The target is a phosphoribosyltransferase domain-containing protein from Candidatus Colwellbacteria, possibly just one domain of it: MCDRCFQAIPVHSTFFCSVCKARLPDNTKICHREAQFFLGAVSDYSSKELRDLIHSFKYSFSTEALHPLITLTETYVRHLDFDFTDFIVIPIPLHKTRERSRGFNQSAILGKSLARILNIPFFQDGLQRVANTDPQVRMRDRAAREENVSEAFTVRASLDRFQNKNIILVDDVFTSGATLREAVRVLKSCGAKKVVAFVIAKA

The starting binder is a nanobody of 113 residues: EVQLVESGGGVVQPGGSLRLSCVASRITYGLLFMAWYRQTPGNQRDWLATITISGWARYADSVKGRFTVSRDNAKNTVYLQMNSLRPEDTALYYCRDDWEEYWGQGTLVTVSS

This is the structural model for those sequences.
């Protein structure tokens, strides 16, 4: 990526509300009581340069894409000026079939990078995707299945690993937020305290 | 796999300074996250500082203001400048590539009168 293209990528300086996506100028307060997490987003998905960088990263694990992403993440963390000392980092898991075909989990690479930037623990296998494979149960409970994601995750480690822990949950892009909301619900049900969802881009 | 060689250790009086070097070879990712640790006999290795590929540095409270980490990417080298050294800084000092999770062999620093 050329220097001019890289400099054109805007970097945010606040958390965002997970409900309305509004900027949170005081990073310690929520704007909606139903918000279950703060949203950290390095930049906007509307940036073509950022989309190109994310696409390049997804289809090749190379330093050409990873170095700029680390630099953007560092810039955002510096702008936030938020104390993550007591946090742990957990990536959104890929489905095992997709991980085999790509050879890596993008969220795990980004999460490892963030954990190294912040000097806090990283737990690659903190969550696993669990597909509901009983179609009869799923089909008879339409309200419980309106969002297939709602039953997609099981905590892999013992339940006490997340008890009273602050968690950074990492993904590459925040769009509707459905996947992140379900993962947060599972983590909270396992005793997690504060949750920050951390993404490279929000739509 | 990355290879790391530390150098610059030695004996110095309290209040003195040393500059450690860590030269890397067989680099795959360009030394994304490099760190310095130290170890006294019978204890775990203590984290001192990390420097990222972009040059952003973080420090443990025990060394903040006295130690400075830096890097020269053209030479694949990371440095630890240690000032105002104290006897409790006596340790074996290690460079680590935190991405590859590979340790150097260490260089000994002794601070004594």
């Amino acid at each position: 990526m050329c220097d001019r293209c890289f400099q054109a990528i805007p970097v945010h300086s606040t958390f965002f509300c997970s409900v309305c996506k509004a900027r949170l100028p005081d990073n310690t307060k929520i704007c909606h009581r139903e918000a279950q997490f703060f949203l950290g987003a390095v930049s906007d998905y509307s940036s073509k340069e950022l989309r190109d960088l994310i696409h390049s990263f997804k289809y090749s694990f190379s330093t050409e894409a990873l170095h700029p992403l680390i630099t953007l993440t560092e810039t955002y963390v510096r702008h936030l000026d938020f104390d993550f000392t007591d946090f742990i980092v957990i990536p959104i898991p890929l489905h095992k079939t997709r991980e085999r075909s790509r050879g890596f989990n993008q969220s795990a690479i980004l999460g490892k990078s963030l954990a190294r930037i912040l000097n806090i623990p990283f737990f690659q296998d903190g969550l696993q995707r669990v597909a509901n494979t009983d179609p009869q149960v799923r089909m008879r409970d339409r309200a419980a299945r309106e969002e297939n994601v709602s039953e997609a995750f099981t905590v892999r480690a013992s339940l006490d690993r997340f008890q009273n822990k602050n968690i950074i949950l990492v993904d590459d892009v925040f769009t509707s937020g459905a996947t992140l909301r379900e993962a947060v619900r599972v983590l909270k049900s396992c005793g997690a305290k504060k949750v920050v969802a951390f993404v490279i881009a929000k739509a | 796999e990355v290879q790391l060689v530390e150098s610059g250790g030695g004996v110095v009086q309290p209040g003195g300074s040393l500059r450690l070097s860590c030269v890397a070879s067989r680099i795959t990712y360009g030394l994304l996250f490099m760190a310095w640790y130290r170890q006294t006999p019978g204890n775990q290795r203590d984290w001192l500082a990390t420097i990222t590929i972009s040059g952003w540095a973080r420090y443990a409270d025990s060394v903040k203001g006295r130690f400075t980490v830096s890097r020269d990417n053209a030479k694949n080298t990371v440095y630890l400048q240690m000032n105002s050294l104290r006897p409790e800084d006596t340790a074996l000092y290690y460079c680590r590539d935190d991405w590859e999770e590979y340790w150097g062999q260490g260089t000994l620093v002794t601070v004594s009168s």

The site is largely helical. One stretch of the target runs from T63 to R78 and another from I109 to L118, with F61, S62 and N119 in adjoining loops. We number each chain sequentially, without an antibody numbering scheme. All structures and effects on binding here come from computed models of the complex, and none is measured.

At the outset, the binder's CDR1 lays Y29 against target F61 and T63, L32 against L66, H67 and I70, and F33 between I70 and the helix bearing S113. In CDR2, T52 and S54 hydrogen-bond to target E74, flanked by the packing of I53 and W56. CDR3 sets W99 on target I109, K112 and S113, while D98 and E101 engage R116.

We begin with S54L and R58K, both in CDR2, and predicted affinity increases. Serine 54 offers target E74 a hydrogen bond; leucine packs against E74 and R78, with backbone hydrogen bonds to both. Charged side chains have hydrocarbon stems, which plausibly suit a leucine. At 58, arginine only grazes target I117, L118 and N119, whereas lysine settles against N119. Either mutation could account for the gain, which comes even though binder Y29 loses its contacts with F61 and H67, and E101 its salt bridge to R116. This mutant becomes the parent sequence.

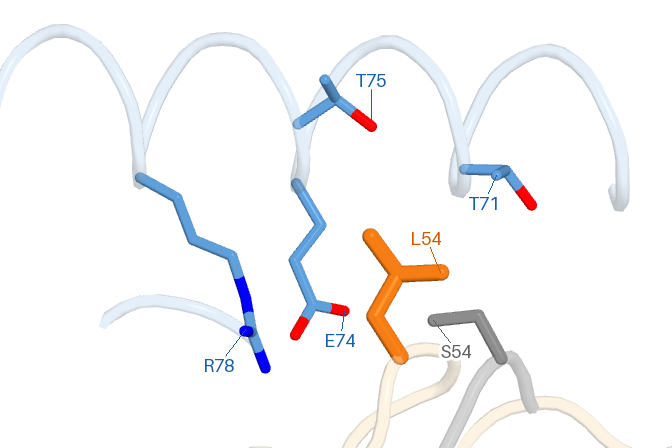
S54L beside target T71, E74, T75 and R78, with the old side chain gray, the new one orange and target residues blue. Here and below, any dashes link polar atoms that lie close in one sampled model; the description keeps to bonds found in a majority of the models.

Next, I53L with W99F is predicted to weaken binding sharply. In the parent sequence, I53 of CDR2 rests on target H67 and I70, and W99 spans L66, I109, K112 and S113. Both replacements remain hydrophobic, yet the mutant cannot be placed reliably on the target. Shape may matter, though this pair cannot tell us where.

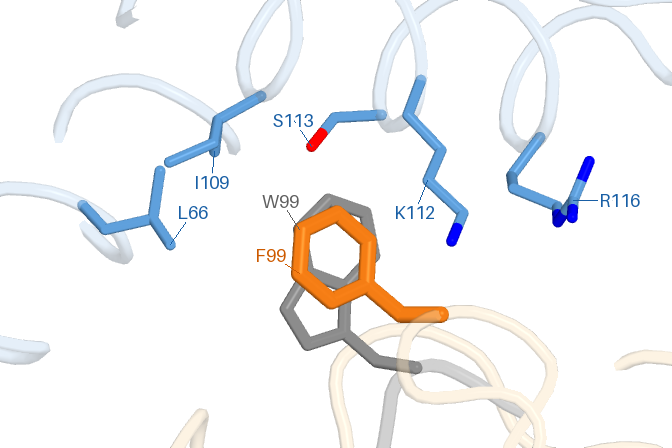
W99F with target L66, I109, K112, S113 and R116.

With L54Y, D98L and E101N, predicted affinity drops steeply, and no trustworthy complex emerges. A bulky ring replaces the leucine on target E74 and R78. Near target R116, we remove the acidic side chains of D98, which makes a backbone hydrogen bond there, and E101, which only brushes it. Crowding and lost charge attraction are both candidate explanations.

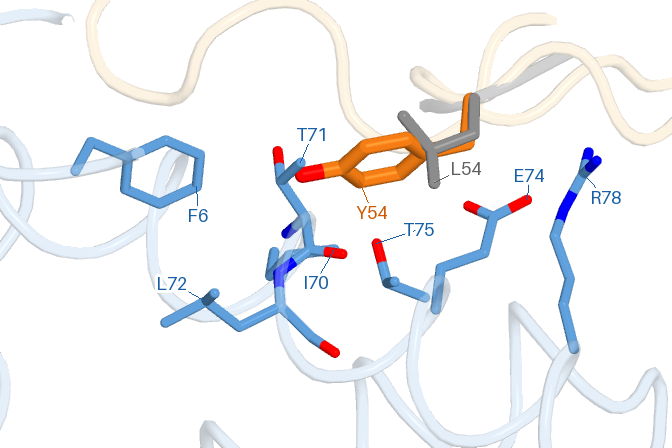
L54Y, laid onto the parent pose, near target T71, E74, T75 and R78.

W99F alone causes a large decrease in predicted affinity. This single mutation is enough to leave the binding pose uncertain. Tryptophan's fused rings bridge from target L66 to I109, K112 and S113, and we can infer that phenylalanine, smaller and lacking the ring NH, serves that broad patch less well.

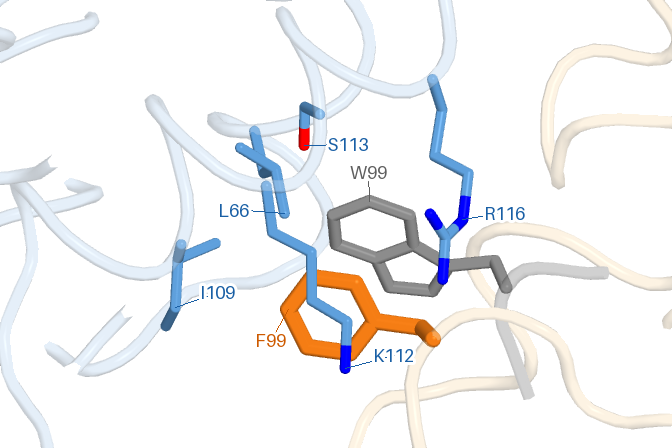
W99F against target L66, I109, K112 and S113.

Combining T28P and F33P with W99F is also predicted to weaken binding greatly, with no dependable pose. T28 in CDR1 has no lasting contact with the target, but F33 covers target I70, S113, R116 and I117, a reach proline cannot match. Since W99F is damaging by itself, we learn little about either proline.

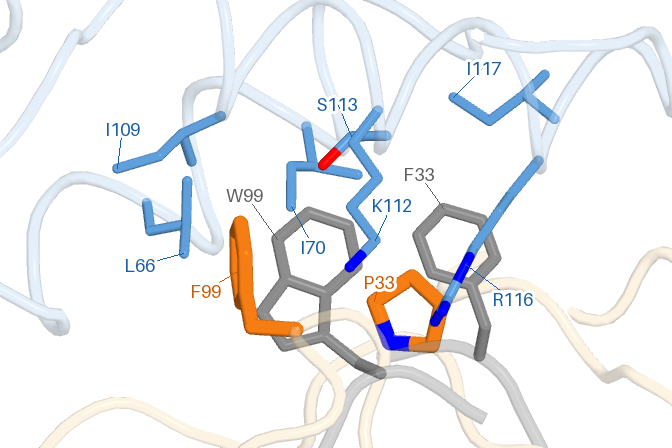
W99F and F33P among target L66, I70, I109, S113, R116 and I117.

What about a larger ring, F33W? Predicted affinity falls a long way, and the model finds no convincing placement. Phenylalanine sits where two target helices meet, with I70 on one and S113, R116 and I117 on the other. That space may be closely fitted to its size and shape.

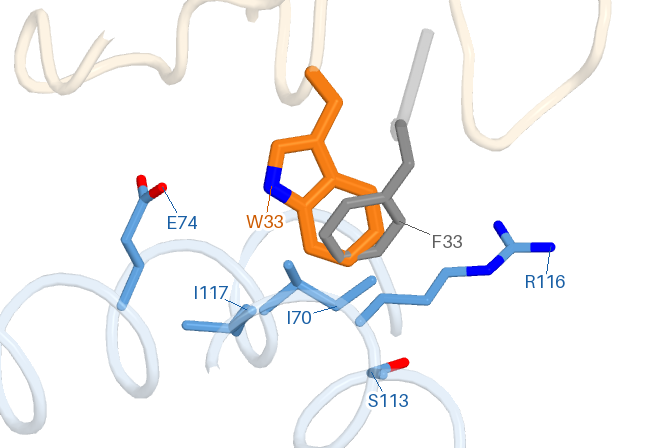
F33W between target I70, S113, R116 and I117.

Y29L, in CDR1, is predicted to weaken binding severely. The tyrosine's only steady partner in the parent sequence is target T63, yet with leucine the whole arrangement becomes doubtful. So modest a contact does not explain so large a loss.

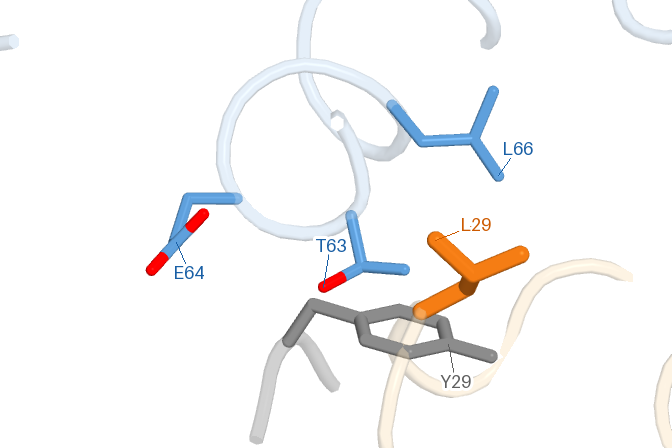
Y29L, superimposed on the parent pose, near target T63, E64 and L66.

For Y29A, F33S and L54M together, predicted affinity decreases heavily and the docking is unresolved. Alanine and serine strip away the rings that meet target T63 and the I70–I117 patch, while methionine puts a more flexible chain by E74 and R78. Lost aromatic surface is a likely cause, but the methionine cannot be judged separately.

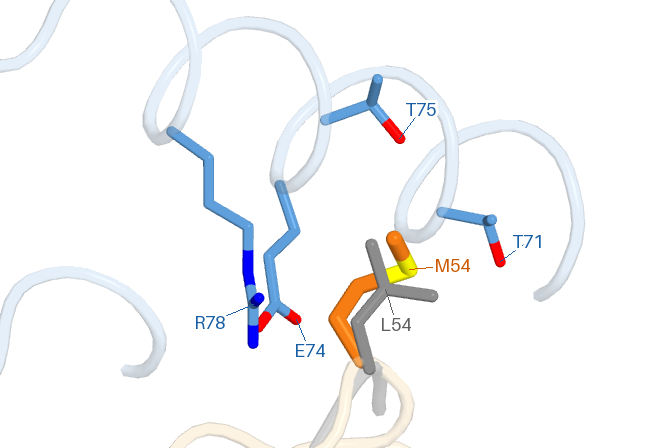
L54M, overlaid on the parent pose, beside target T71, E74, T75 and R78.

Y29I brings a steep fall in predicted affinity. Like leucine, isoleucine offers a branched hydrocarbon in place of the ring on target T63, and again no credible pose results. Hydrophobicity alone seems insufficient here. Tyrosine's flat ring or hydroxyl may help organize the loop, although the contacts do not show this.

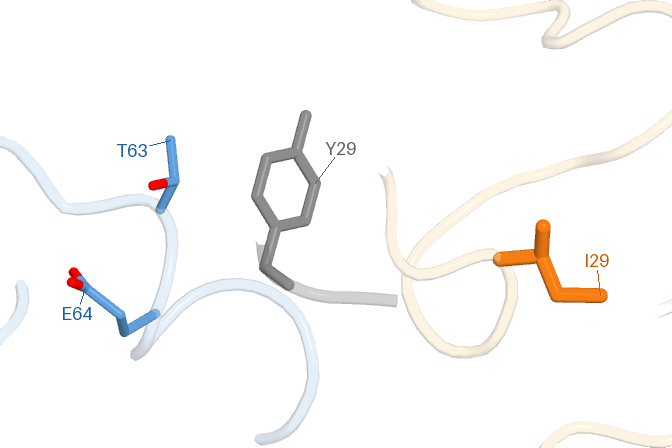
Y29I, laid onto the parent pose, next to target T63 and E64.

Pairing F33Y with W99V is predicted to weaken binding drastically, leaving the nanobody without a well-defined position. The first mutation adds a hydroxyl to the ring lying on target I70 and I117; the second greatly shrinks the side chain on I109 and K112. The valine could suffice to explain this, given W99F, so the hydroxyl's effect remains open.

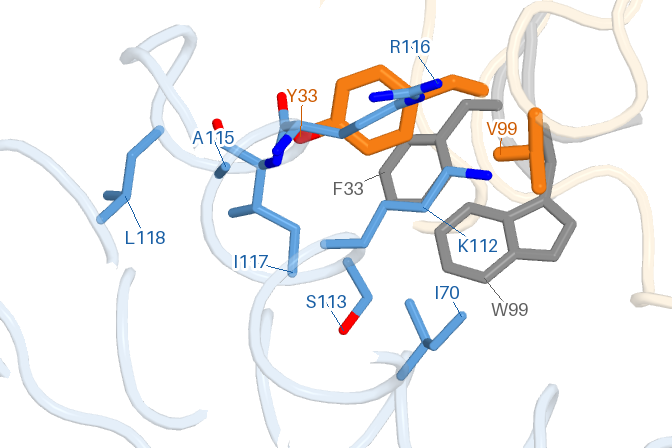
F33Y and W99V, overlaid on the parent pose, with target I70, K112, S113, R116 and I117.

When we make L31I, L54Y and D98R, predicted affinity is far lower and the modelled complex is unreliable. L31 in CDR1 makes only glancing contact with target H67. Tyrosine again displaces the leucine on E74 and R78, and arginine at 98 puts a positive charge near target R116. Repulsion is plausible, but the mutations are not separated.

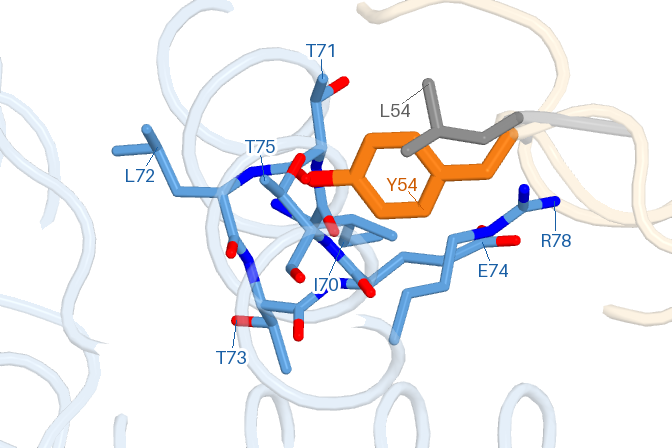
L54Y, superimposed on the parent pose, among target I70, T71, E74, T75 and R78.

T28Y leaves predicted affinity essentially unchanged. Neither threonine nor tyrosine keeps a steady contact with the target, so the added ring apparently has nothing to pack against. Nearby, binder L31 gains a backbone hydrogen bond to target H67, without evident benefit. We keep the parent sequence.

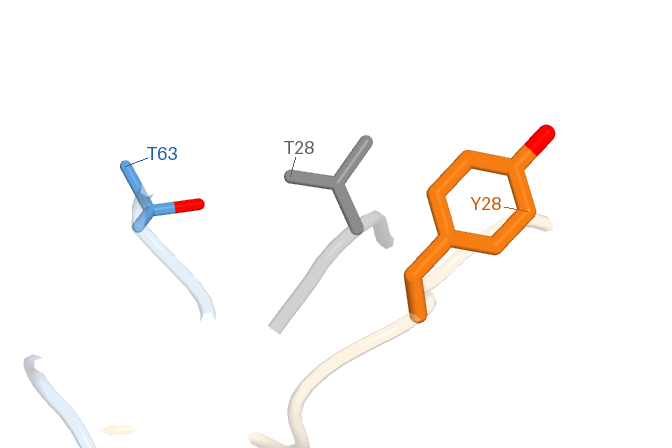
T28Y in the vicinity of target T63.

A mutant carrying T52Y, W56Y and K58H, all in CDR2, is predicted to weaken binding. Position 52 trades its hydrogen bond to target E74 for packing on I117. The smaller ring at 56 keeps R78 but loses V77, and histidine at 58 scarcely reaches N119. Binder L54 also lets go of R78. New contacts from binder Y29, L31 and I53 apparently fail to make up for this looser hold around the target's E74 to R78.

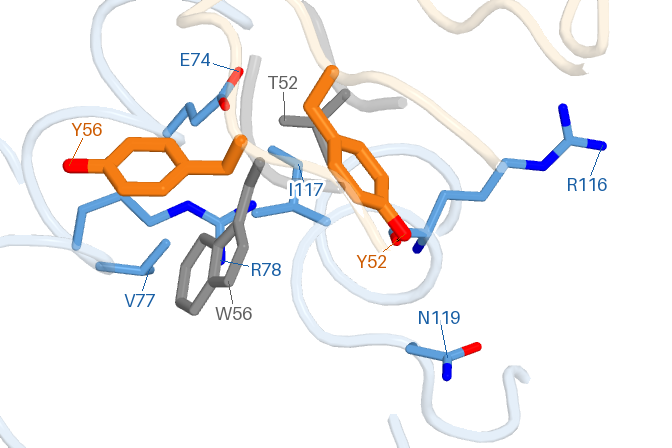
T52Y and W56Y with target E74, V77, R78 and I117.

With F33W, I53Y and L54Y, we see a large decrease in predicted affinity and no secure pose. Each mutation enlarges a side chain already packed on the target: F33 on I70 and I117, I53 on H67 and I70, and L54 on E74 and R78. F33W alone is already very costly, so we cannot convict either tyrosine.

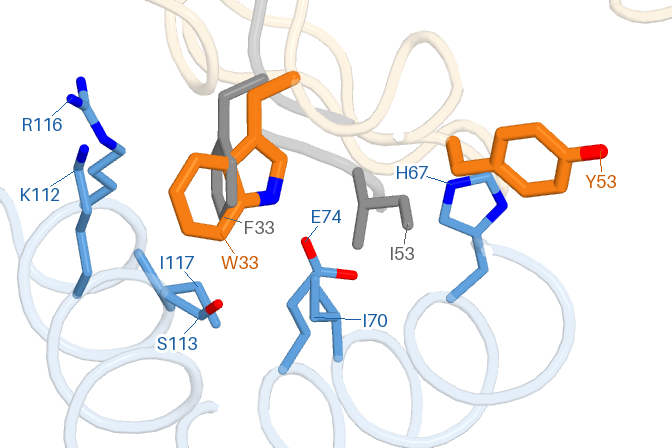
F33W and I53Y, with target H67, I70, E74, R116 and I117.

T28P, G55S and D98N together are predicted to strengthen binding. Proline at 28 just brushes target T63, and serine at 55 gives up glycine's faint contact with E74 and R78. Asparagine at 98 preserves the backbone hydrogen bond to target R116, so that bond needs no negative charge here. Elsewhere, binder E101 regains its salt bridge to R116 and W99 reaches I70, while Y29 stops packing on T63 and L54 on R78. The gain may be indirect, through loop shape, and we cannot assign it to one mutation. All three pass into the new parent sequence.

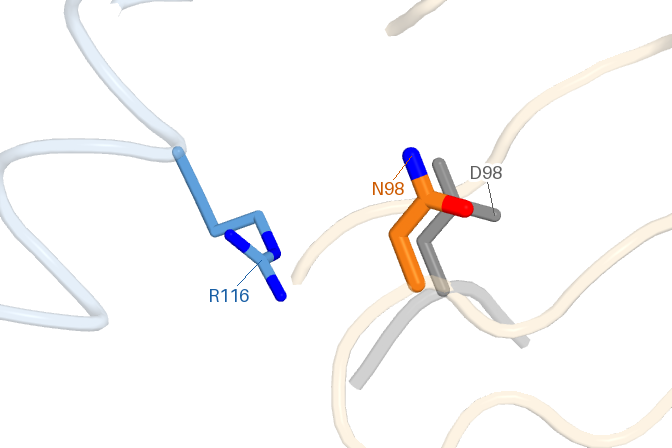
D98N alongside target R116.

On that background, L31I, F33P and W99F cut predicted affinity sharply. This time we have a pose to inspect. Position 31 still only grazes target H67. Proline at 33 keeps I70 but loses S113, R116 and I117. Phenylalanine at 99 retains L66, I109 and K112, but loses I70, S113 and the backbone hydrogen bond to K112. CDR2 sheds contacts too, and although binder P28, Y29 and W47 gain some, the thinner coverage of the helix bearing S113 probably dominates.

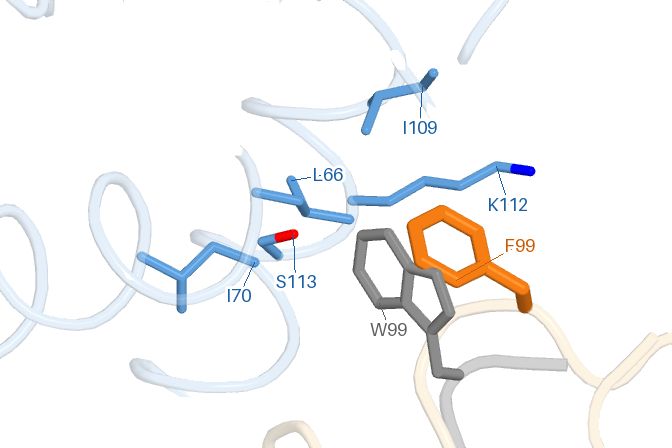
W99F facing target L66, I70, I109, K112 and S113.

With the single mutation I53F, predicted affinity increases. Phenylalanine keeps isoleucine's packing on target H67 and I70, while giving up the packing and backbone hydrogen bond at E74. Binder Y29 now lies against target F61, S62 and L66, although L32 leaves H67, L54 no longer packs on T75, and K58 moves off N119. A flat ring may suit the histidine and isoleucine surface and let CDR1 settle more favorably. We carry this mutation forward.

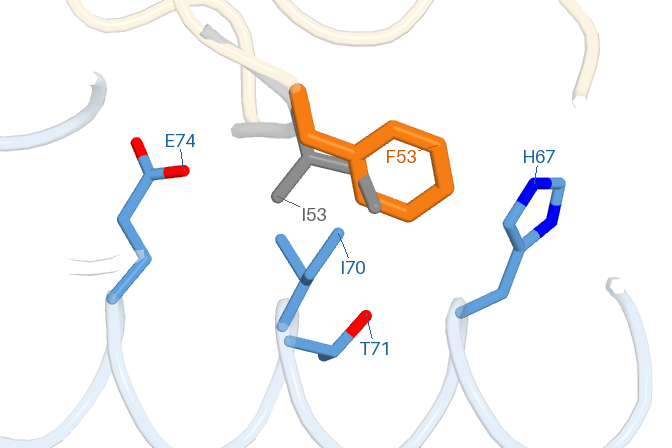
I53F with target H67, I70, T71 and E74.

That gives us the best design of the run, with T28P, I53F, S54L, G55S, R58K and D98N, a confidently modelled interface, and much higher predicted affinity than at the start: EVQLVESGGGVVQPGGSLRLSCVASRIPYGLLFMAWYRQTPGNQRDWLATITFLSWAKYADSVKGRFTVSRDNAKNTVYLQMNSLRPEDTALYYCRDNWEEYWGQGTLVTVSS

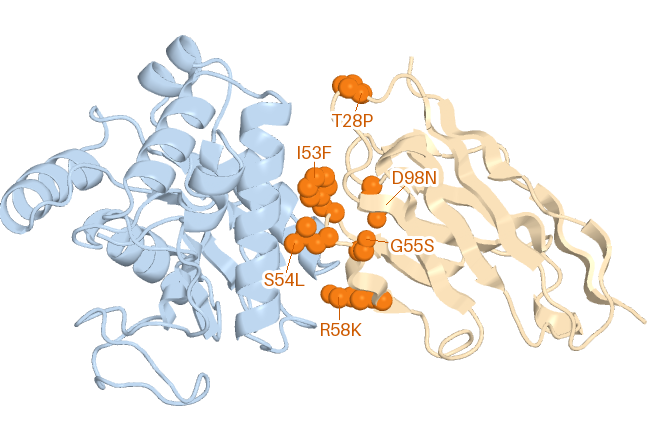
The whole final complex, with the target pale blue, the binder pale orange and side chains that differ from the start as orange spheres.

So what does this target want? The predictions favor aromatic side chains of particular shapes spread across its helices. The strongest evidence is for tyrosine at binder position 29, over target F61, S62, T63 and L66; phenylalanine at 33, between I70 and I117; tryptophan at 99, on I109, K112 and S113; and phenylalanine at 53, on H67 and I70. Binder L32 adds hydrophobic packing on I70.

Around these, the favored design has a small hydrogen-bonding threonine at 52 and a leucine at 54 by target E74, tryptophan at 56 over V77, R78 and I117, and lysine at 58 bonding to the backbone of L118. Target R116 takes a salt bridge from binder E101 and a backbone hydrogen bond from N98. These preferences are less certain, since none is tested alone. Position 28 appears tolerant.

The predictions argue against aliphatic replacements at 29, a larger ring at 33 and a smaller side chain at 99. Tyrosine at 54, and leucine or arginine at 98, appear only in combinations with much lower predicted affinity and deserve caution. At this site, even an exchange of one aromatic residue for another can be predicted to cost a great deal.